# Reshaping an antibody interface on aminodeoxychorismate lyase

The target was an aminodeoxychorismate lyase from Bacillaceae, possibly a single domain: MKRTTRAFAAGMLFATTILAIVHYTNDKQYTTISEQQYEQIVAERNELAEKLEKQKKEIEKTTPSQKEKVYIYTLTIAKGEASRDVANRLEQAHIIDDAQSFLTYLDTHQLTRALRPGTYVVTSDMSYEQITKKITK

The starting design was an antibody Fv: VH: QVQLVQSGAEVKKPGASVKVSCKASGYSFTLALFNWVRQAPGQGLEWIGWINVDIDDTKYNEKFKGRVTMTRDTSISTAYMELSRLRSDDTAVYYCATGRSNRRYNLDYWGQGTLVTVSS VL: DIQMTQSPSSLSASVGDRVTITCKASQNIGTKLAWFQQKPGKAPKALIYSASLLQSGVPSRFSGSGSGTDFTLTISSLQPEDFATYYCQQYLGGTLTFGQGTKLEIK

Modelled complex:
Amino acid sequence: MKRTTRAFAAGMLFATTILAIVHYTNDKQYTTISEQQYEQIVAERNELAEKLEKQKKEIEKTTPSQKEKVYIYTLTIAKGEASRDVANRLEQAHIIDDAQSFLTYLDTHQLTRALRPGTYVVTSDMSYEQITKKITK
Amino acid sequence: QVQLVQSGAEVKKPGASVKVSCKASGYSFTLALFNWVRQAPGQGLEWIGWINVDIDDTKYNEKFKGRVTMTRDTSISTAYMELSRLRSDDTAVYYCATGRSNRRYNLDYWGQGTLVTVSS
Amino acid sequence: DIQMTQSPSSLSASVGDRVTITCKASQNIGTKLAWFQQKPGKAPKALIYSASLLQSGVPSRFSGSGSGTDFTLTISSLQPEDFATYYCQQYLGGTLTFGQGTKLEIK
């Protein structure tokens, strides 16, 4: 394959890999997402990946030392799912350090019962506030 | 970049109190837990407690309960630790430390330390 | 209260050696463990969080492992700048406890 075709094929493999990871990590949900929802999730994932790459370049310019790994996770919240289970998955995916600390944050801000079912893209450099705003709208 | 700058060294007599400050810059002060950790000469690290700047909530090591008070002033991004009824074995370097906003129980950033000497 | 016990209390090693420091919790803390390096006259520096995750700016020769009650910090090839005191620290439930420290000295 030509160089441009290899770049296109690499892009396709990357998107397919993300979809497989999402399906694997959210197997418990048993719901099929629509093509439109899938395309929106992939677009958001790619936009966040591009922003993170841009941030890495800026850090390299100002701080030539080692880079921190940033995790990207597609969180699917089921209808009626307990906040503790959501917090545990965020911790297991390395998005947050401590599920109980996150649950305390939700409780303090009276948002424990405000988590909305849906599929969200979150990253390990997001604050509790940023994650919460995404999953409670 | 995150920076924690502490108040200067203090010399106190037994029975007195000391109040150490920790000024933060380079991140959102209101999203942090500020921990205080001390180290006596030649000894290990000892956690004193933390303050949740967001809601002015505290958690103290039971060893210090009744002698320690942690406060904050959000207008100048400063946390405080006051230790009362000082004894000679309170002589130590006192550190403030905090974590990133999504790693609140971690101690990712440390102040330079404040030496408190308690001598009769 | 959760107690953290480090082993050994001190050790001597040469540049290039593989060094292993252990930390034992008095109860199951999952992966809620951090490792710190401290040089004389300096504040501690965070190395590892969540038992195995490397902090930004920490060389890859440092690694952490373990869960539950038994944890290990490994330096795969000791460098001159690694001579320091190392602490483990648990943070289960928002109450923090340090191990007593391990002093790593040059042989």
């Amino acid at each position: 394959m030509k160089r441009t075709t290899r770049a296109f094929a690499a892009g396709m493999l990357f998107a397919t890999t993300i979809l497989a990871i999402v399906h694997y990590t959210n197997d418990k949900q048993y719901t099929t997402i629509s093509e439109q929802q899938y395309e929106q999730i992939v677009a958001e994932r790619n936009e966040l990946a591009e922003k993170l790459e841009k941030q890495k370049k800026e850090i390299e310019k100002t701080t030539p030392s080692q880079k921190e790994k940033v995790y990207i996770y597609t969180l699917t919240i089921a209808k009626g799912e307990a906040s503790r289970d959501v917090a545990n998955r965020l911790e297991q995916a390395h998005i947050i350090d401590d599920a109980q600390s996150f649950l305390t944050y939700l409780d303090t801000h009276q948002l424990t019962r405000a988590l909305r079912p849906g599929t969200y893209v979150v990253t390990s450099d997001m604050s509790y506030e940023q994650i919460t705003k995404k999953i409670t709208k | 970049q995150v920076q924690l700058v502490q108040s200067g060294a203090e010399v106190k007599k037994p029975g007195a109190s000391v109040k150490v400050s920790c000024k933060a810059s380079g991140y959102s002060f209101t999203l942090a837990l500020f921990n205080w950790v001390r180290q006596a000469p030649g000894q290990g690290l000892e956690w004193i407690g933390w303050i949740n700047v967001d809601i002015d909530d505290t958690k103290y090591n039971e060893k210090f309960k009744g002698r320690v008070t942690m406060t904050r002033d959000t207008s100048i991004s400063t946390a405080y630790m006051e230790l009362s009824r000082l004894r000679s074995d309170d002589t130590a370097v006192y550190y403030c430390a905090t974590g990133r906003s999504n790693r609140r129980y971690n101690l990712d950033y440390w102040g330079q330390g404040t030496l408190v000497t308690v001598s009769s | 209260d959760i107690q953290m016990t480090q082993s050994p209390s001190s050790l001597s090693a040469s540049v290039g050696d593989r060094v292993t420091i252990t930390c034992k919790a008095s109860q199951n803390i999952g992966t809620k463990l951090a490792w710190f390096q401290q040089k004389p006259g300096k504040a501690p520096k965070a190395l590892i969080y969540s038992a195995s995750l490397l902090q930004s700016g920490v060389p890859s020769r440092f690694s952490g492992s373990g869960s539950g009650t038994d944890f290990t910090l490994t330096i795969s090839s000791l460098q001159p700048e690694d001579f320091a005191t190392y602490y483990c620290q648990q943070y289960l439930g928002g109450t923090l406890t340090f191990g007593q420290g391990t002093k790593l000295e040059i042989k």

All structures and binding effects here were predicted by computer, with none measured in a laboratory. Numbering runs sequentially along each chain. Binder residues are marked HC (heavy chain) or LC (light chain), and unmarked residues belong to the target.

The starting design laid its CDR-H3 loop against target loops bearing Glu68, Asp97 and Tyr128. CDR-H2 reached a helix at Thr108 and His109, while the light chain met Glu68, Glu91, His94 and Asp98. Each trial added two mutations to the working design, the best found up to then.

## The His109 helix and the Glu68 loop

The first trial changed HC aspartate 54 to valine and HC arginine 103 to glutamine. The aspartate had hydrogen-bonded to His109, and the arginine had formed a salt bridge with Glu68 and rested against Asp97. The prediction placed this pair below the working design. No reliable pose emerged, perhaps because valine's side chain cannot hydrogen-bond and glutamine lacks charge.

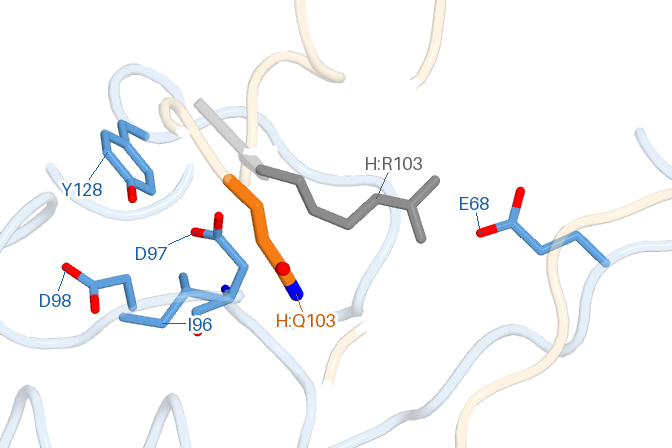
HC arginine 103 (gray) to glutamine (orange), overlaid on the earlier pose, with target Glu68, Asp97 and Tyr128 in blue. Each close-up shows one of several predicted models, with close polar atoms joined by dashes; the text counts only contacts that most of the models share.

The same contacts were at stake in changing HC aspartate 54 to glutamate and HC arginine 103 to glycine. This was a predicted downgrade, again with an uncertain pose. Since glutamate kept the acid, suspicion fell on losing the arginine's charge beside two target carboxylates.

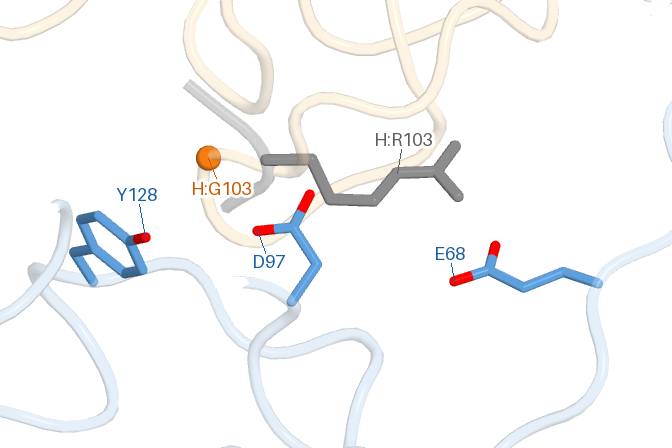
HC arginine 103 to glycine, with target Glu68, Asp97 and Tyr128.

Next came HC arginine 100 to lysine and LC serine 56 to methionine. Both old residues had met Glu68, the arginine through a salt bridge. The modelled complex was about as tight as before, and the working design stayed. Lysine kept the bridge and methionine kept the packing, suggesting that either positive side chain could serve at HC position 100.

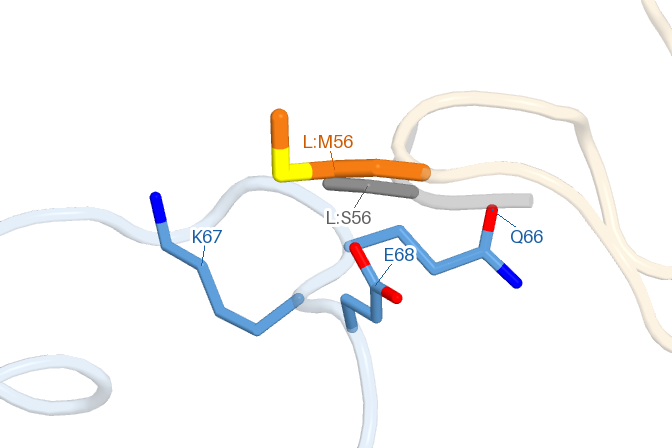
LC serine 56 to methionine, with target Gln66, Lys67 and Glu68.

## The backbone around Ile95 and Ser124

HC aspartate 54 to lysine, at the His109 contact, accompanied HC asparagine 102 to serine. The asparagine had hydrogen-bonded to the backbone of Ile95 and Ser124, paired backbones with Asp97 and leaned on Tyr128. The binder was expected to bind less tightly. Its pose was unresolved; serine may have been too short to span those partners, though the charge reversal could also have mattered.

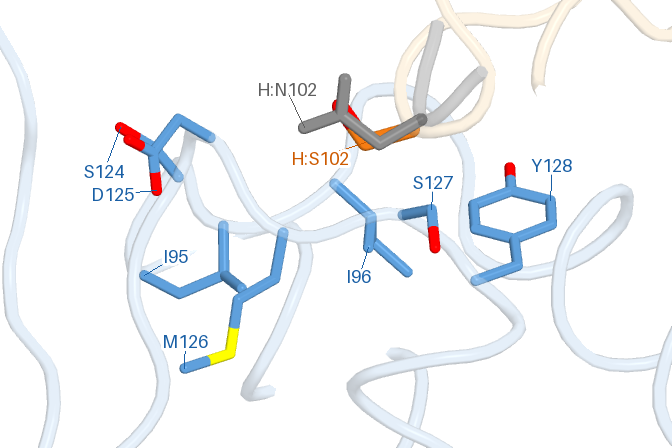
HC asparagine 102 to serine, overlaid on the earlier pose, with target Ile95, Ser124 and Tyr128.

Another trial revisited that network with HC asparagine 102 to glutamate, alongside HC asparagine 106 to valine, where the old residue had only grazed Asp97. In the prediction, this looked like a worse binder. It had no dependable placement, plausibly because a carboxylate cannot donate hydrogen bonds to backbone carbonyls as an amide can.

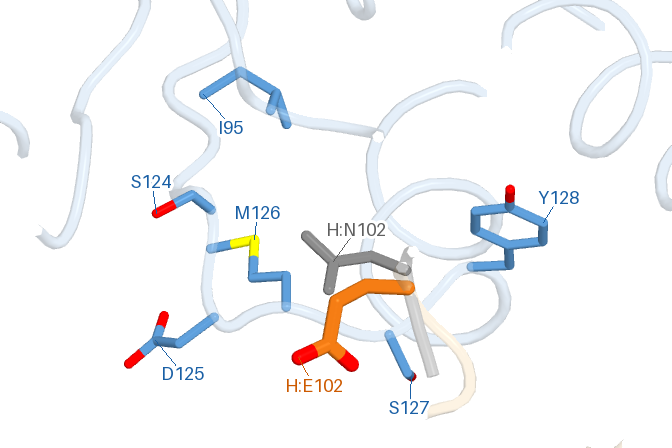
HC asparagine 102 to glutamate, with target Ile95, Ser124 and Tyr128.

## His109 and the acidic Asp97–Asp98 patch

HC aspartate 54 to glutamate, again facing His109, was now combined with LC tyrosine 91 to phenylalanine, where the tyrosine had brushed Asp97. Computed binding was superior, and both mutations entered the working design. The glutamate kept the His109 bond and added packing against Thr108, probably through its longer reach. The phenylalanine lightly touched Asp97 and Asp98, and HC Asn102 gained packing and a hydrogen bond to the backbone at Met126. This strengthened the case against the earlier glycine at HC position 103.

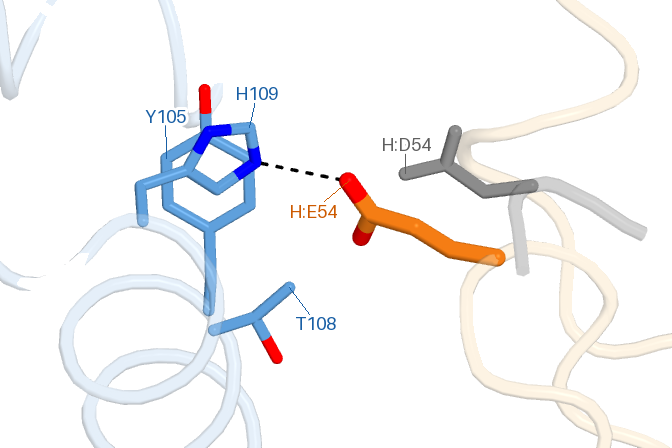
HC aspartate 54 to glutamate, with target Tyr105, Thr108 and His109.

HC tyrosine 105 to leucine came with HC asparagine 106 to aspartate. The tyrosine had lain against Asp98 and Ser101, its backbone bonded to Asp97, which the asparagine skimmed. The prediction put this variant far below the working design. With no trustworthy pose, likely explanations were the missing ring and a new negative charge near Asp97.

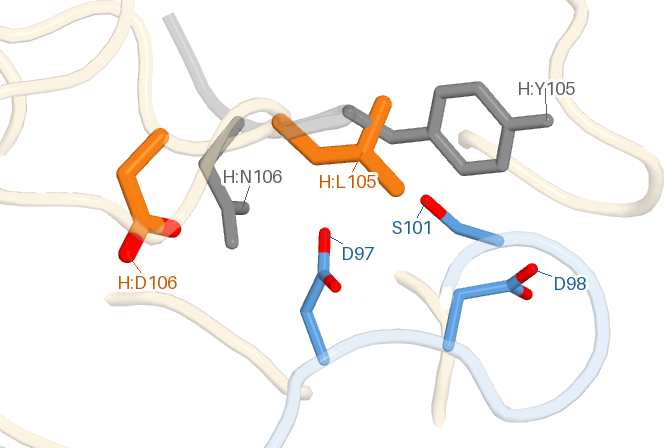
HC tyrosine 105 to leucine and HC asparagine 106 to aspartate, overlaid on the earlier pose, with target Asp97, Asp98 and Ser101.

LC lysine 32 to tyrosine was tried with LC phenylalanine 91 to leucine. The lysine had formed salt bridges with Glu91 and Asp98, while the phenylalanine sat just within reach of Asp97 and Asp98. This was a large predicted downgrade. The model could not place the binder convincingly, and losing the lysine's charge seemed the likelier cause.

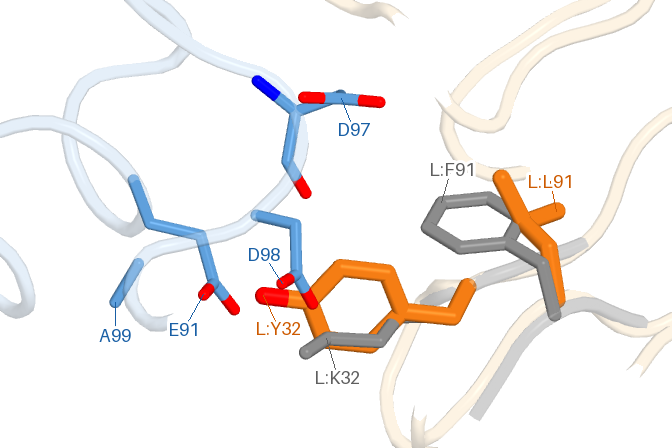
LC lysine 32 to tyrosine and LC phenylalanine 91 to leucine, overlaid on the earlier pose, with target Glu91, Asp97 and Asp98.

Then came HC tyrosine 105 to phenylalanine, at the contact with Asp97, Asp98 and Ser101, and LC serine 56 to glycine, where the serine had grazed Gln66 and Glu68. The modelled complex was tighter, and both were carried forward. Phenylalanine kept the Asp97 and Asp98 contacts, so the hydroxyl appeared dispensable. Glycine's backbone hydrogen-bonded to Glu68, perhaps helped by its flexibility, and HC Glu54 now packed against His109.

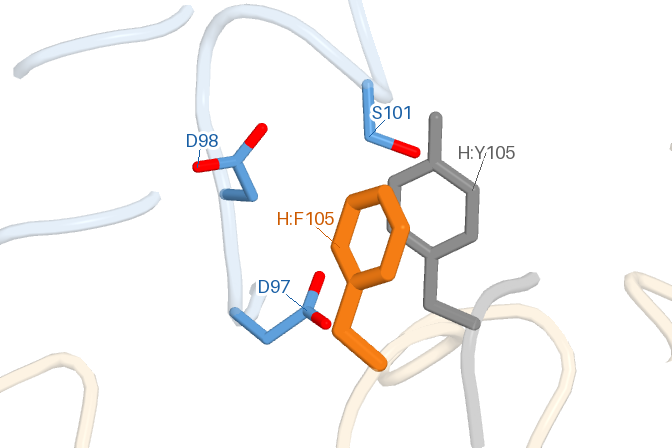
HC tyrosine 105 to phenylalanine, with target Asp97, Asp98 and Ser101.

## The Ser127 loop and the Glu68 flank

HC asparagine 102 to glycine was paired with LC tyrosine 49 to glycine. The asparagine had linked Ile95, Asp97, Ser124 and the stretch from Met126 to Tyr128; the tyrosine, a framework residue, had hydrogen-bonded to Glu68 and lain against it. The binder was expected to bind far less tightly. Of those contacts, only the backbone pairing with Asp97 survived. The pose shifted, and HC Arg103 and LC Gly56 lost their bonds to Glu68, suggesting that the deleted side chains had helped position the binder.

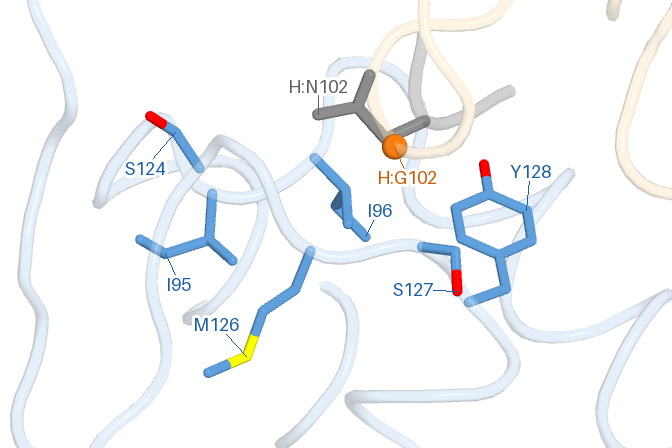
HC asparagine 102 to glycine, with target Ile95, Ser124, Met126 and Tyr128.

HC serine 101 to tyrosine altered a contact with Ser127, while LC tyrosine 49 to glutamate altered the same Glu68 contact. The variant looked like a much worse binder in the model. The new tyrosine still met Ser127, but the glutamate found no lasting partner. The pose moved, and HC Arg103 traded Glu68 for the backbone of His94 and Ile95. Crowding at Ser127 or repulsion from Glu68 could have been responsible.

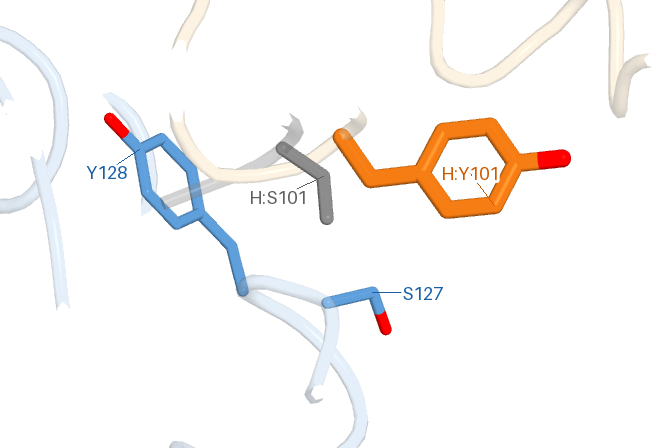
HC serine 101 to tyrosine, with target Ser127 and Tyr128.

## Around Asp98 and Glu68

HC arginine 100 to tyrosine was combined with LC phenylalanine 91 to asparagine. The arginine had bridged to Glu68, and the phenylalanine by now rested on Asp98. Computed binding was far inferior. Neither replacement held a contact, and gains elsewhere, including an LC Lys32 bond to the Asp97 backbone, apparently could not offset the lost charge and ring.

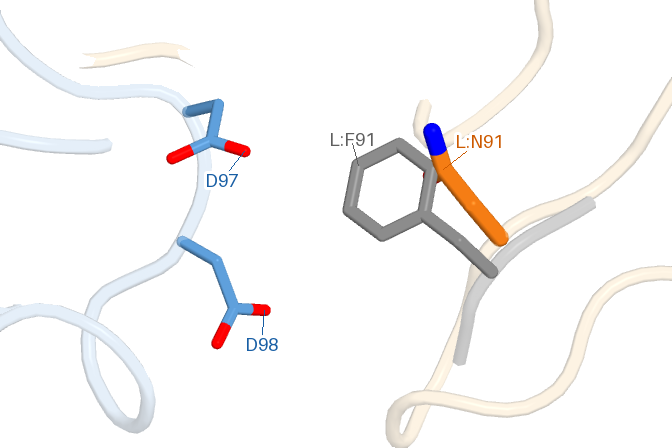
LC phenylalanine 91 to asparagine, with target Asp97 and Asp98.

HC serine 101 to isoleucine and HC phenylalanine 105 to tryptophan enlarged the residues facing Ser127 and the Asp97–Asp98 pair, respectively. The prediction ranked them far below the working design. Both kept their contacts, and tryptophan added a hydrogen bond to Asp98, although HC Glu54 stopped packing on His109. The contacts did not explain so large a drop; excess bulk was one possibility.

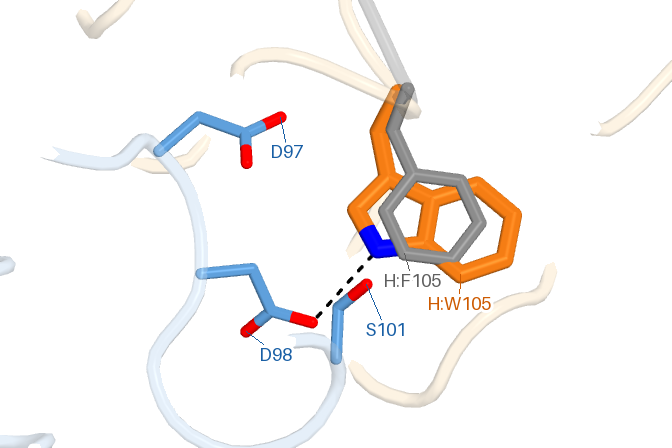
HC phenylalanine 105 to tryptophan, with target Asp97, Asp98 and Ser101.

HC arginine 100 to asparagine, at the Glu68 bridge, came with LC phenylalanine 91 to tyrosine, at the Asp98 contact. This was a large predicted downgrade. The asparagine made no stable contact, and the restored tyrosine only brushed Asp97. Together with the earlier lysine and tyrosine variants, this suggested that HC position 100 needed positive charge.

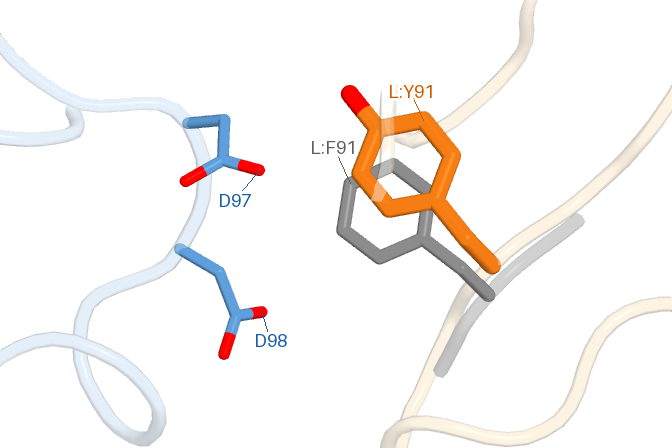
LC phenylalanine 91 to tyrosine, with target Asp97 and Asp98.

## The rim of the interface

HC leucine 31 to aspartate was tried with HC aspartate 108 to glutamate. The leucine had grazed target Tyr105 and Glu129, and the old aspartate had no regular partner. The modelled complex was tighter, and both mutations were kept. Their own contacts did not explain this: HC Asp31 held none, and HC Glu108 sat near the like-charged Glu68. The benefit may have been indirect, since HC Ser101 gained a hydrogen bond to the Tyr128 backbone and HC Asn106 a backbone bond to Asp97, although LC Tyr49 let go of Glu68.

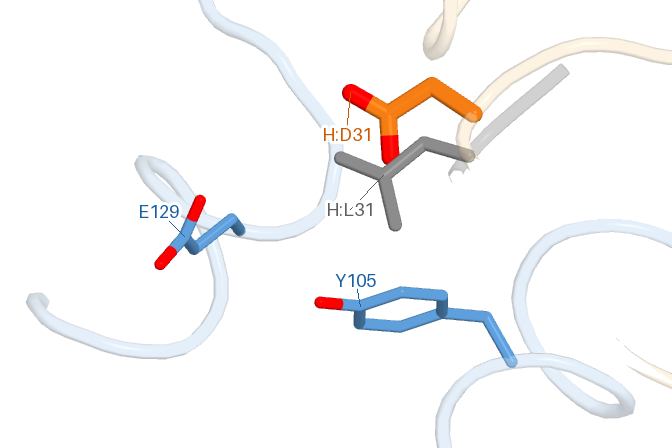
HC leucine 31 to aspartate, with target Tyr105 and Glu129.

## What the target asks of a binder

That variant was the best overall, with a confidently modelled interface and predicted binding far better than the start: VH: QVQLVQSGAEVKKPGASVKVSCKASGYSFTDALFNWVRQAPGQGLEWIGWINVEIDDTKYNEKFKGRVTMTRDTSISTAYMELSRLRSDDTAVYYCATGRSNRRFNLEYWGQGTLVTVSS VL: DIQMTQSPSSLSASVGDRVTITCKASQNIGTKLAWFQQKPGKAPKALIYSASLLQGGVPSRFSGSGSGTDFTLTISSLQPEDFATYYCQQFLGGTLTFGQGTKLEIK

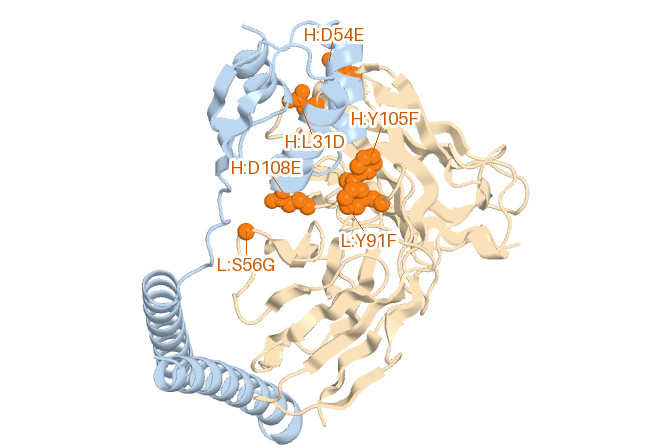
The final complex, with the target pale blue, the binder pale orange and side chains differing from the start as orange spheres.

It carried HC Asp31, HC Glu54, HC Phe105, HC Glu108, LC Gly56 and LC Phe91. These arrived in pairs, so none earned individual credit.

The predictions favored positive side chains facing the target's acids: HC Arg100 (or lysine) and HC Arg103 at Glu68, and LC Lys32 at Glu91 and Asp98. They favored an amide at HC position 102 to bond with exposed target backbone, a small serine at HC position 101, and backbone bonds from CDR-H3 to Asp97. Phenylalanine suited HC position 105 and LC position 91 beside Asp97 and Asp98, while glutamate at HC position 54 suited His109.

They disfavored variants that removed those positive charges, replaced HC Asn102 or LC Tyr49, enlarged HC Ser101, or put leucine or tryptophan at HC position 105.